The binder covers a surface of a Paraliobacillus disulfide oxidoreductase formed by two helices and their neighbouring loops. Aromatic and aliphatic side chains lie exposed there, among several basic residues and some acidic ones. The binder is a helical miniprotein of 94 residues.

Target sequence: MVNLTVYGAGEICPSCVNAPSSKETYEWLQAAVSRKFPNYNQIQFMYVDIFQQANNKQNQQWINKIKEEELFYPVIVVDNEFISEGNPRIKTIYQVLEQKIDADA

Starting binder sequence: SNMTLEEAFEKLVEVLKEHAENKKKAEEGLAALQAILEEAGGNALEALYALEEYVGEVDFEELFDEPVEEEEVDAVEDKMNDLLMAIMIEAKNQ

Folding the sequences together gives this model.
């Protein structure tokens, strides 16, 4: 089981003409990862809005880093490991997931 | 928006050309992208999925014939990745 969480916000894109929202980034990542690993179905995807009440301490720690401007949303976390902030590089996401999938085999 | 898949592909090609210091490797990368479009046989969605796979697997340092600063490699990767993401999101919203 691999947990991929995107922490994002639906608002505030000061210069976001044609920039994707955090939710659009999440939806693309979910689809792209599914296309890349079509035979691996043990990835749990989660989108967390940083302005909603956190439901556990791990989510709260990442939300705090974003609200304190230590990290810039969207933030991608895999199994509680920081992977990316801002626009994610799909190659980085694939490389991390390949390692997790290989370790699970 | 009225950006076509072909226009988006041409922009990816321009990014590769603009930042390649050694044109020969940039031309090889360009040929690889053009081959993806030709192999898709005019199926726009299939071409987009193949491009997504290419960007996810390519070794961006190998697009330069000579060693360059890491920041130059990162800039090319970021531009290609950001353009891919924008294209894929726009295509899904249609």
């Amino acid at each position: 089981m691999v947990n991929l969480t995107v922490y994002g916000a639906g608002e505030i894109c000061p210069s976001c003409v044609n920039a994707p929202s955090s939710k659009e980034t999440y939806e693309w990542l979910q689809a792209a990862v599914s296309r890349k690993f079509p035979n691996y179905n043990q990835i749990q995807f989660m989108y967390v809005d940083i302005f909603q009440q956190a439901n556990n301490k791990q989510n709260q720690q990442w939300i705090n880093k974003i609200k304190e401007e230590e990290l810039f949303y969207p933030v991608i976390v895999v199994d509680n490991e920081f992977i990316s902030e801002g626009n994610p590089r799909i190659k980085t996401i694939y490389q991390v997931l390949e390692q997790k999938i290989d370790a699970d085999a | 928006s009225n950006m076509t898949l072909e226009e988006a592909f041409e922009k990816l090609v321009e990014v590769l050309k603009e930042h390649a210091e050694n044109k020969k490797k940039a031309e090889e990368g360009l040929a690889a992208l053009q081959a993806i479009l030709e192999e898709a046989g005019g199926n726009a969605l299939e071409a987009l999925y193949a491009l997504e796979e290419y960007v996810g697997e390519v070794d961006f340092e190998e697009l330069f014939d000579e060693p360059v600063e890491e920041e130059e490699v990162d800039a090319v990767e970021d531009k290609m990745n950001d353009l891919l993401m924008a294209i894929m999101i726009e295509a899904k919203n249609q």

All structures and outcomes here are computed rather than measured, so each ranking reflects predicted binding.

In the starting design, binder helix 3 meets the target's W28, A32, R35 and K36, and the loop that follows reaches target K91. Binder helix 4 presents acidic side chains to target R89, an asparagine to the backbone of target P88 and I90, and hydrophobic side chains to the region around target P20 and W28. Each trial mutates the working design, the best found up to that point, and is compared with it.

The first trial, L45E in binder helix 3, ranks higher. Neither the leucine nor the glutamate keeps in regular contact with the target, so the contacts do not explain the gain. Added negative charge may suit a largely basic site from a distance, but this is conjecture. L45E enters the working design.

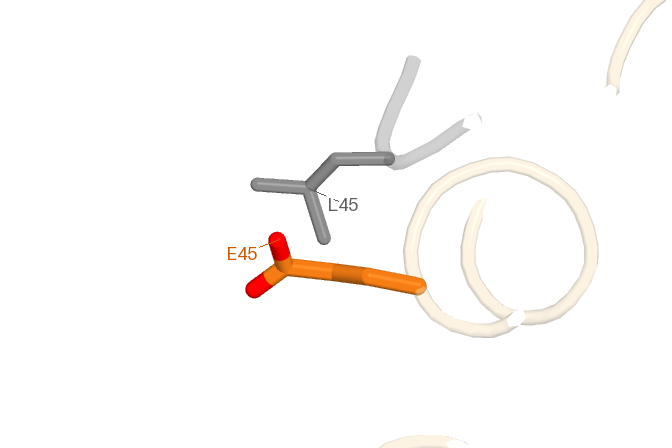
Binder mutation L45E, in the close-up colours of gray for the old side chain, orange for the new and blue for target residues, none of which is near enough to be drawn here. Dashes in these pictures mark polar contacts in a single prediction; the discussion ignores those that don't recur across predictions.

With Y49R, one turn further along helix 3, the design ranks lower. The tyrosine lies against target R35. The arginine also reaches R35, but brings a positive charge next to it. Repulsion probably replaces a favourable pairing of an aromatic ring with an arginine, and Y49 stays.

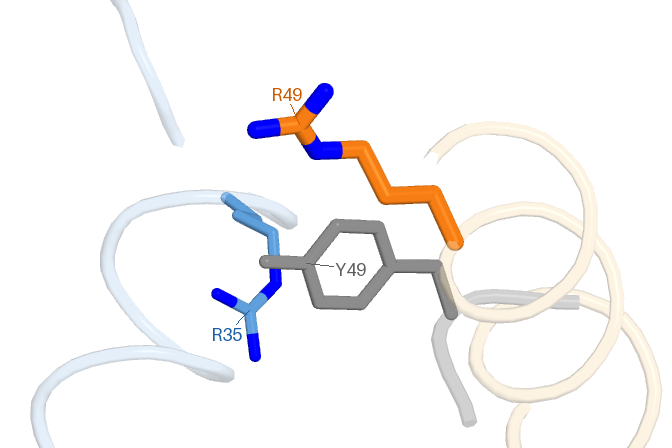
Binder mutation Y49R beside target R35.

The third trial combines M3T, in a loop near the binder's N terminus, with N81Q and D82Q in helix 4, and ranks about the same. Position 3 is off the interface with either residue. Binder N81 rests against target R89 and hydrogen bonds to the backbone of I90; the glutamine preserves these interactions and also engages P88. At position 82, a hydrogen bond to target N87 fades to a glancing contact. Elsewhere, binder E52 gains contact with target I90, while binder E77 loses its salt bridge to R89. Gains and losses may cancel, and none of these mutations is kept.

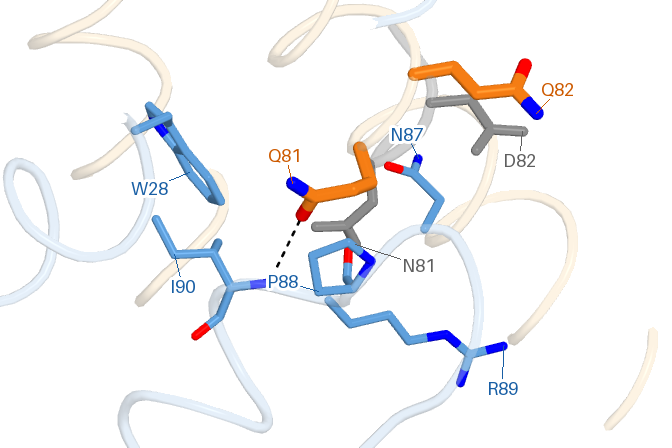
Binder mutations N81Q and D82Q with target W28, N87, P88, R89 and I90.

Together, E52H in helix 3 and E77L and I89L in helix 4 rank far lower. The complex can no longer be modelled reliably, so only the original contacts can be described. Binder E52 hydrogen bonds to target W28, lies against A32 and forms a salt bridge with R35. Binder E77 pairs with target R89, and binder I89 rests on target P20. Removing acidic partners of the target's arginines is a plausible cause, although the damage cannot be assigned to any one mutation. The set is discarded.

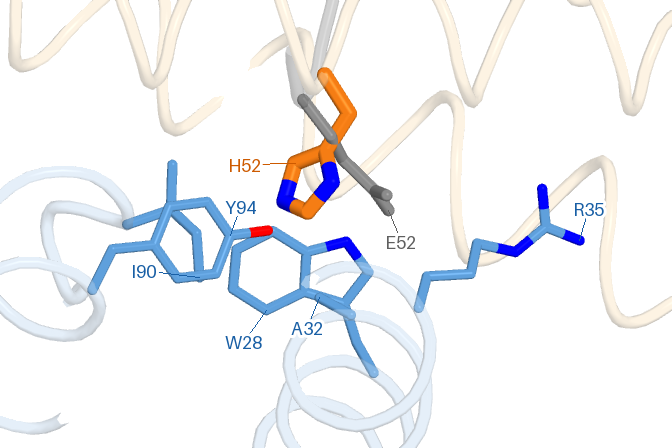
Binder mutation E52H with target W28, A32, R35, I90 and Y94.

K92L, near the end of helix 4, leaves the ranking essentially unchanged. The lysine's salt bridge to target E24 gives way to contact between the leucine and target W28, and binder M85 loses touch with target P20. A hydrophobic contact appears to be worth about as much here as an ion pair. The working design retains its lysine.

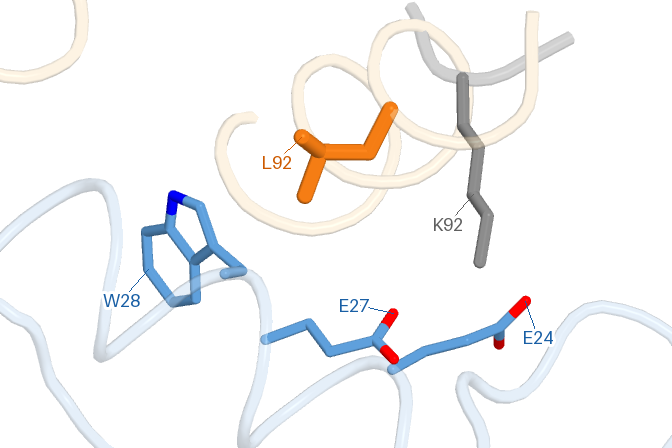
Binder mutation K92L with target E24, E27 and W28.

In the loop after helix 3, V58A ranks lower. Valine and alanine both hydrogen bond to target K91 through the binder's backbone, but nearby binder F60 loses its contact with that lysine. The branched valine may support a loop shape that holds the aromatic ring in place, an indirect role that alanine would fill less well. V58 is retained.

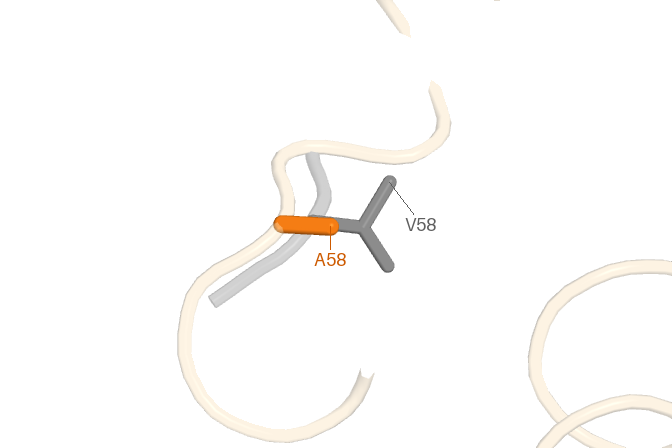
Binder mutation V58A, with no target residue close enough to be drawn.

The single mutation N81Y in helix 4 ranks far lower. The asparagine fits against target R89 and bonds to the backbone of I90, whereas the tyrosine variant yields no trustworthy model of the complex. Since glutamine was accommodated in the third trial, some extra length seems acceptable. A rigid aromatic ring is probably too bulky, and poorly shaped to reproduce the amide's hydrogen bonding. The asparagine stays.

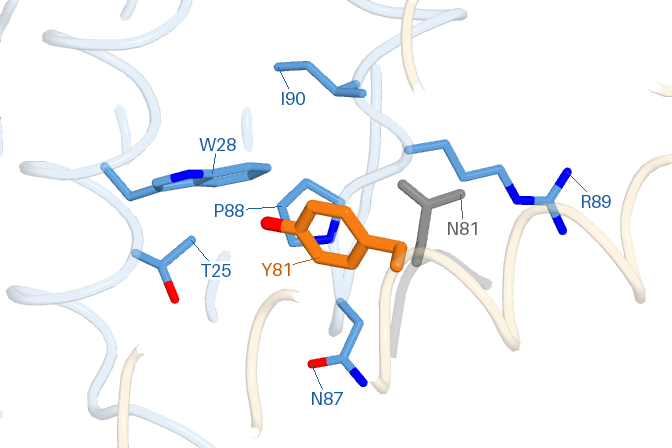
Binder mutation N81Y with target T25, W28, N87, P88, R89 and I90.

I89G, also in helix 4, ranks lower. The isoleucine covers target P20, while glycine has no side chain with which to reach it. The lost hydrophobic contact is a likely cause, and glycine's flexibility may also destabilize the helix. The mutation is dropped.

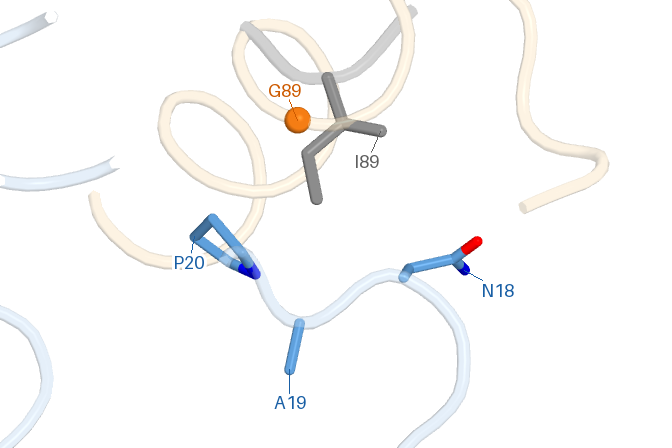
Binder mutation I89G with target N18, A19 and P20.

The ninth trial makes E52M in helix 3, and the design ranks far lower. Methionine nestles against target W28, A32 and I90, and binder Y49 gains contact with target A31 and A32. However, the glutamate's hydrogen bond to W28 and salt bridge to R35 are both gone. The added hydrophobic contact apparently cannot replace a carboxylate that accepts a bond from the indole and balances the arginine's charge. This also fits the fourth trial, which put histidine here. E52 remains.

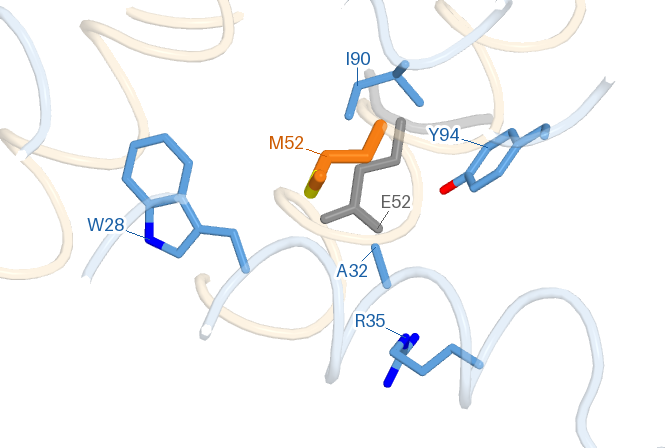
Binder mutation E52M with target W28, A32, R35, I90 and Y94.

A group of helix 4 mutations, M88T, I89H and K92Q, ranks lower. Binder M88 spans target P20, E24 and W28, but the shorter threonine reaches only W28. Histidine at binder position 89 keeps the contact with P20 and adds a hydrogen bond to E24. Glutamine at position 92 gives up the salt bridge to E24 without finding another partner. The new bond seems insufficient to offset these losses, though the individual effects are unresolved, and the group is set aside.

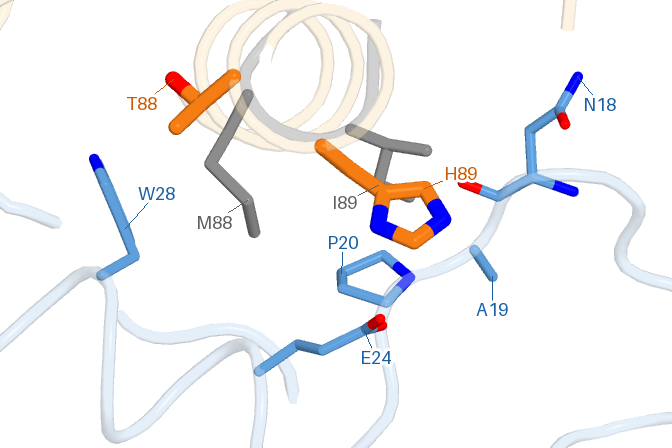
Binder mutations I89H and M88T with target N18, A19, P20, E24 and W28.

The next trial joins E53R in helix 3, F60Y in the following loop and K92L in helix 4, and ranks higher. Binder E53 has no lasting partner on the target, whereas the arginine hydrogen bonds to the backbone of target R35 and lies along K36, despite their like charges. Tyrosine at position 60 maintains the phenylalanine's contact with target K91, and leucine at 92 again trades target E24 for W28. Binder E57 now meets target Y94 and is no longer close to the negative charge of target E98, while binder M85 loses contact with P20. K92L alone made no difference, which points toward the other mutations or their combination without singling one out. All three are carried forward.

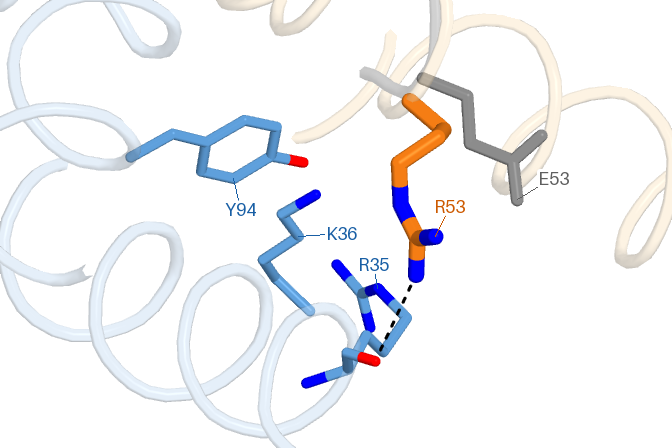
Binder mutation E53R with target R35, K36 and Y94.

V55I in helix 3, made with N81R and L92Q in helix 4, ranks far lower. No dependable binding geometry emerges. Beforehand, binder V55 only grazes target I90 and K91, N81 bonds to the backbone of target P88 and I90, and L92 lies against target W28. N81R is a reasonable suspect, since it would put a long, positive side chain beside target R89 at a position that did not tolerate tyrosine. The other mutations may contribute too, and none is adopted.

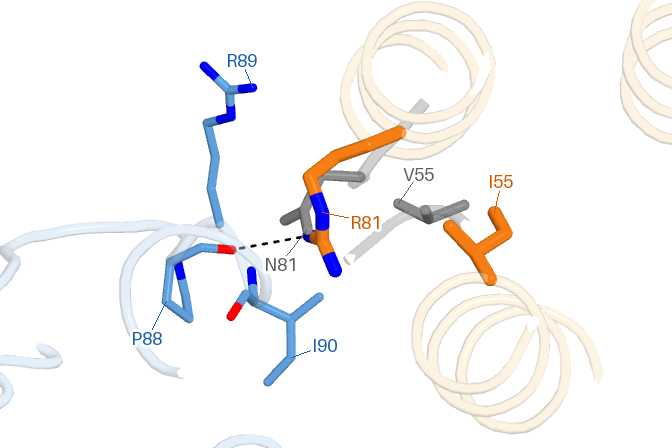
Binder mutations N81R and V55I with target P88, R89 and I90.

V68A, in the loop between binder helices 3 and 4, ranks higher. Neither side chain makes a persistent contact with the target, so the interface offers no direct explanation; an effect on the loop's conformation is possible. The alanine joins the working design.

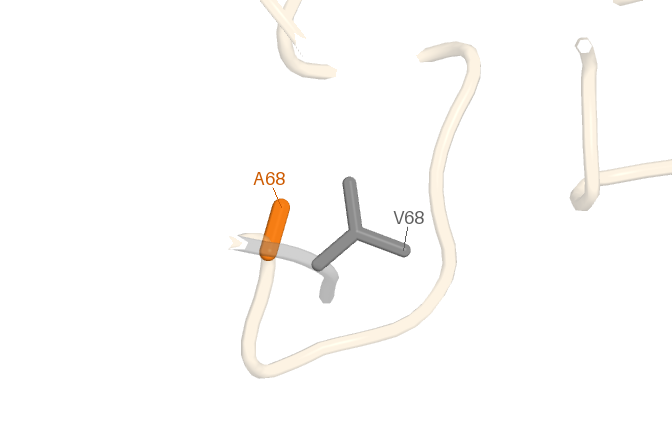
Binder mutation V68A, with no target residue near enough to be shown.

With R53K in helix 3 and N81S and M85F in helix 4, the design ranks far lower. The lysine loses the arginine's contact with target K36. The serine only brushes target P88, R89 and I90, without the asparagine's bonds to the backbone. Phenylalanine keeps the methionine's contacts with target T25, W28, N87 and P88 and extends to P20. Binder E77 exchanges its salt bridge to R89 for a hydrogen bond to target T92, while binder E57 and L92 lose touch with target Y94 and E27, respectively. Serine may be too short, or the ring may shift the helix; the trial cannot separate these possibilities. The working design is unchanged.

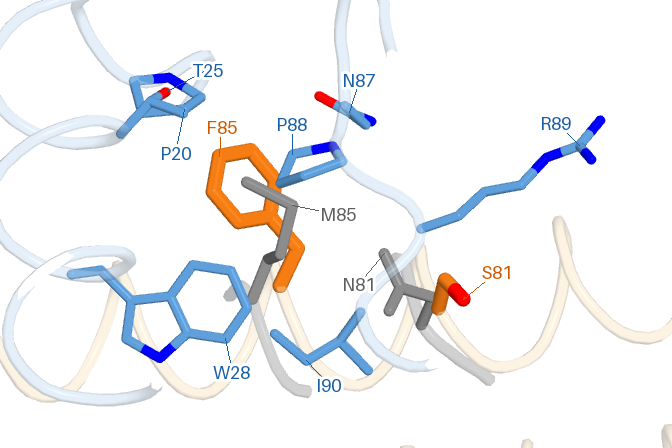
Binder mutations M85F and N81S with target P20, T25, W28, N87, P88, R89 and I90.

The combination of H19K in helix 1 with M85F and I89G in helix 4 ranks far lower. Position 19 stays clear of the target. The phenylalanine gains target P20 but loses T25, and the glycine gives up the isoleucine's contacts with P20 and E24. Binder M88 now reaches P20, while binder R53 parts from target K36 and binder D74 no longer rests against R89. I89G was already unfavourable alone. The larger drop here raises suspicion of M85F, shared with the preceding trial, but that mutation has not been tested by itself. The combination is rejected.

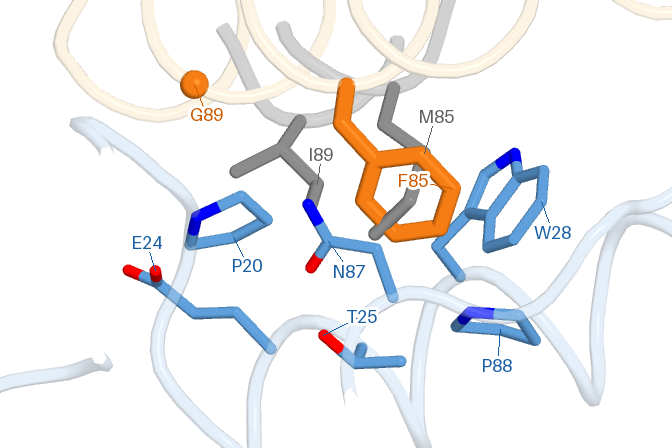
Binder mutations M85F and I89G with target P20, E24, T25, W28, N87 and P88.

R53Q in helix 3 ranks level with the working design. The arginine lies along target K36 at the cost of pairing like charges, whereas the neutral glutamine only skims K36 and Y94. Lost contact and relieved repulsion may balance. The result suggests that the gain in the eleventh trial did not depend on arginine specifically. R53 is left in place.

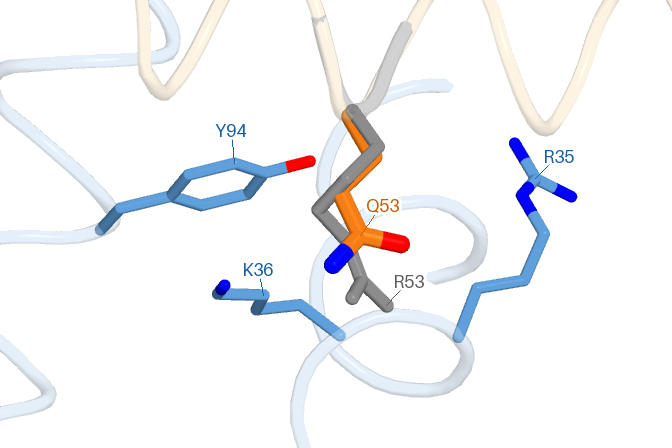
Binder mutation R53Q with target R35, K36 and Y94.

The best design overall carries L45E, E53R, F60Y, V68A and K92L. It ranks far higher than the starting design, and its interface is predicted with confidence.

Final binder sequence: SNMTLEEAFEKLVEVLKEHAENKKKAEEGLAALQAILEEAGGNAEEALYALERYVGEVDYEELFDEPAEEEEVDAVEDKMNDLLMAIMIEALNQ

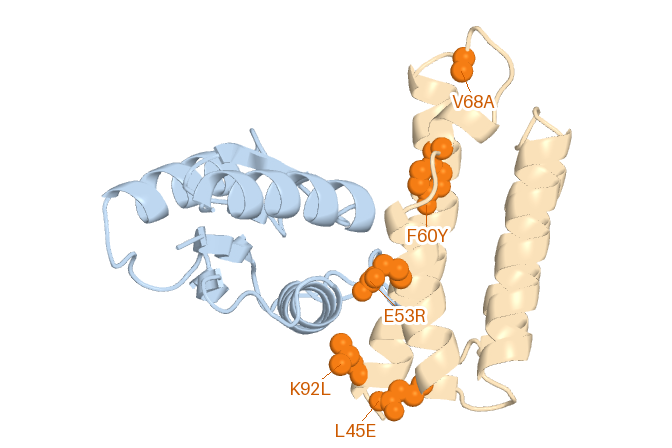
The whole final complex, with the target in pale blue, the binder in pale orange and the side chains that differ from the start as orange spheres.

Against this target, the predictions favour a binder that keeps specific polar anchors alongside its hydrophobic contacts. The clearest are a glutamate at binder position 52, engaging target W28 and R35, and an amide at position 81, bonded to the backbone of target P88 and I90. Binder D74, E77 and D78 complement target R89, and binder E57 pairs with target K36, although none was mutated alone. Binder M85, M88 and I89 cover the patch around target W28 and P20, with L84 alongside. The models also favour tyrosine over arginine at binder position 49 and valine over alanine at 58, with an aromatic ring at 60 lying against target K91. Binder positions 53 and 92 allow some choice: arginine or glutamine at the former, lysine or leucine at the latter. Glutamate at 45 and alanine at 68 help for reasons the contacts do not reveal.

The predictions argue against trading the position 52 carboxylate for hydrophobic contact, placing a positive charge at 49 beside target R35, putting a bulky ring at 81 or reducing 89 to glycine. Arginine or serine at binder position 81 and phenylalanine at 85 also warrant caution, though the evidence against them comes only from combined mutations.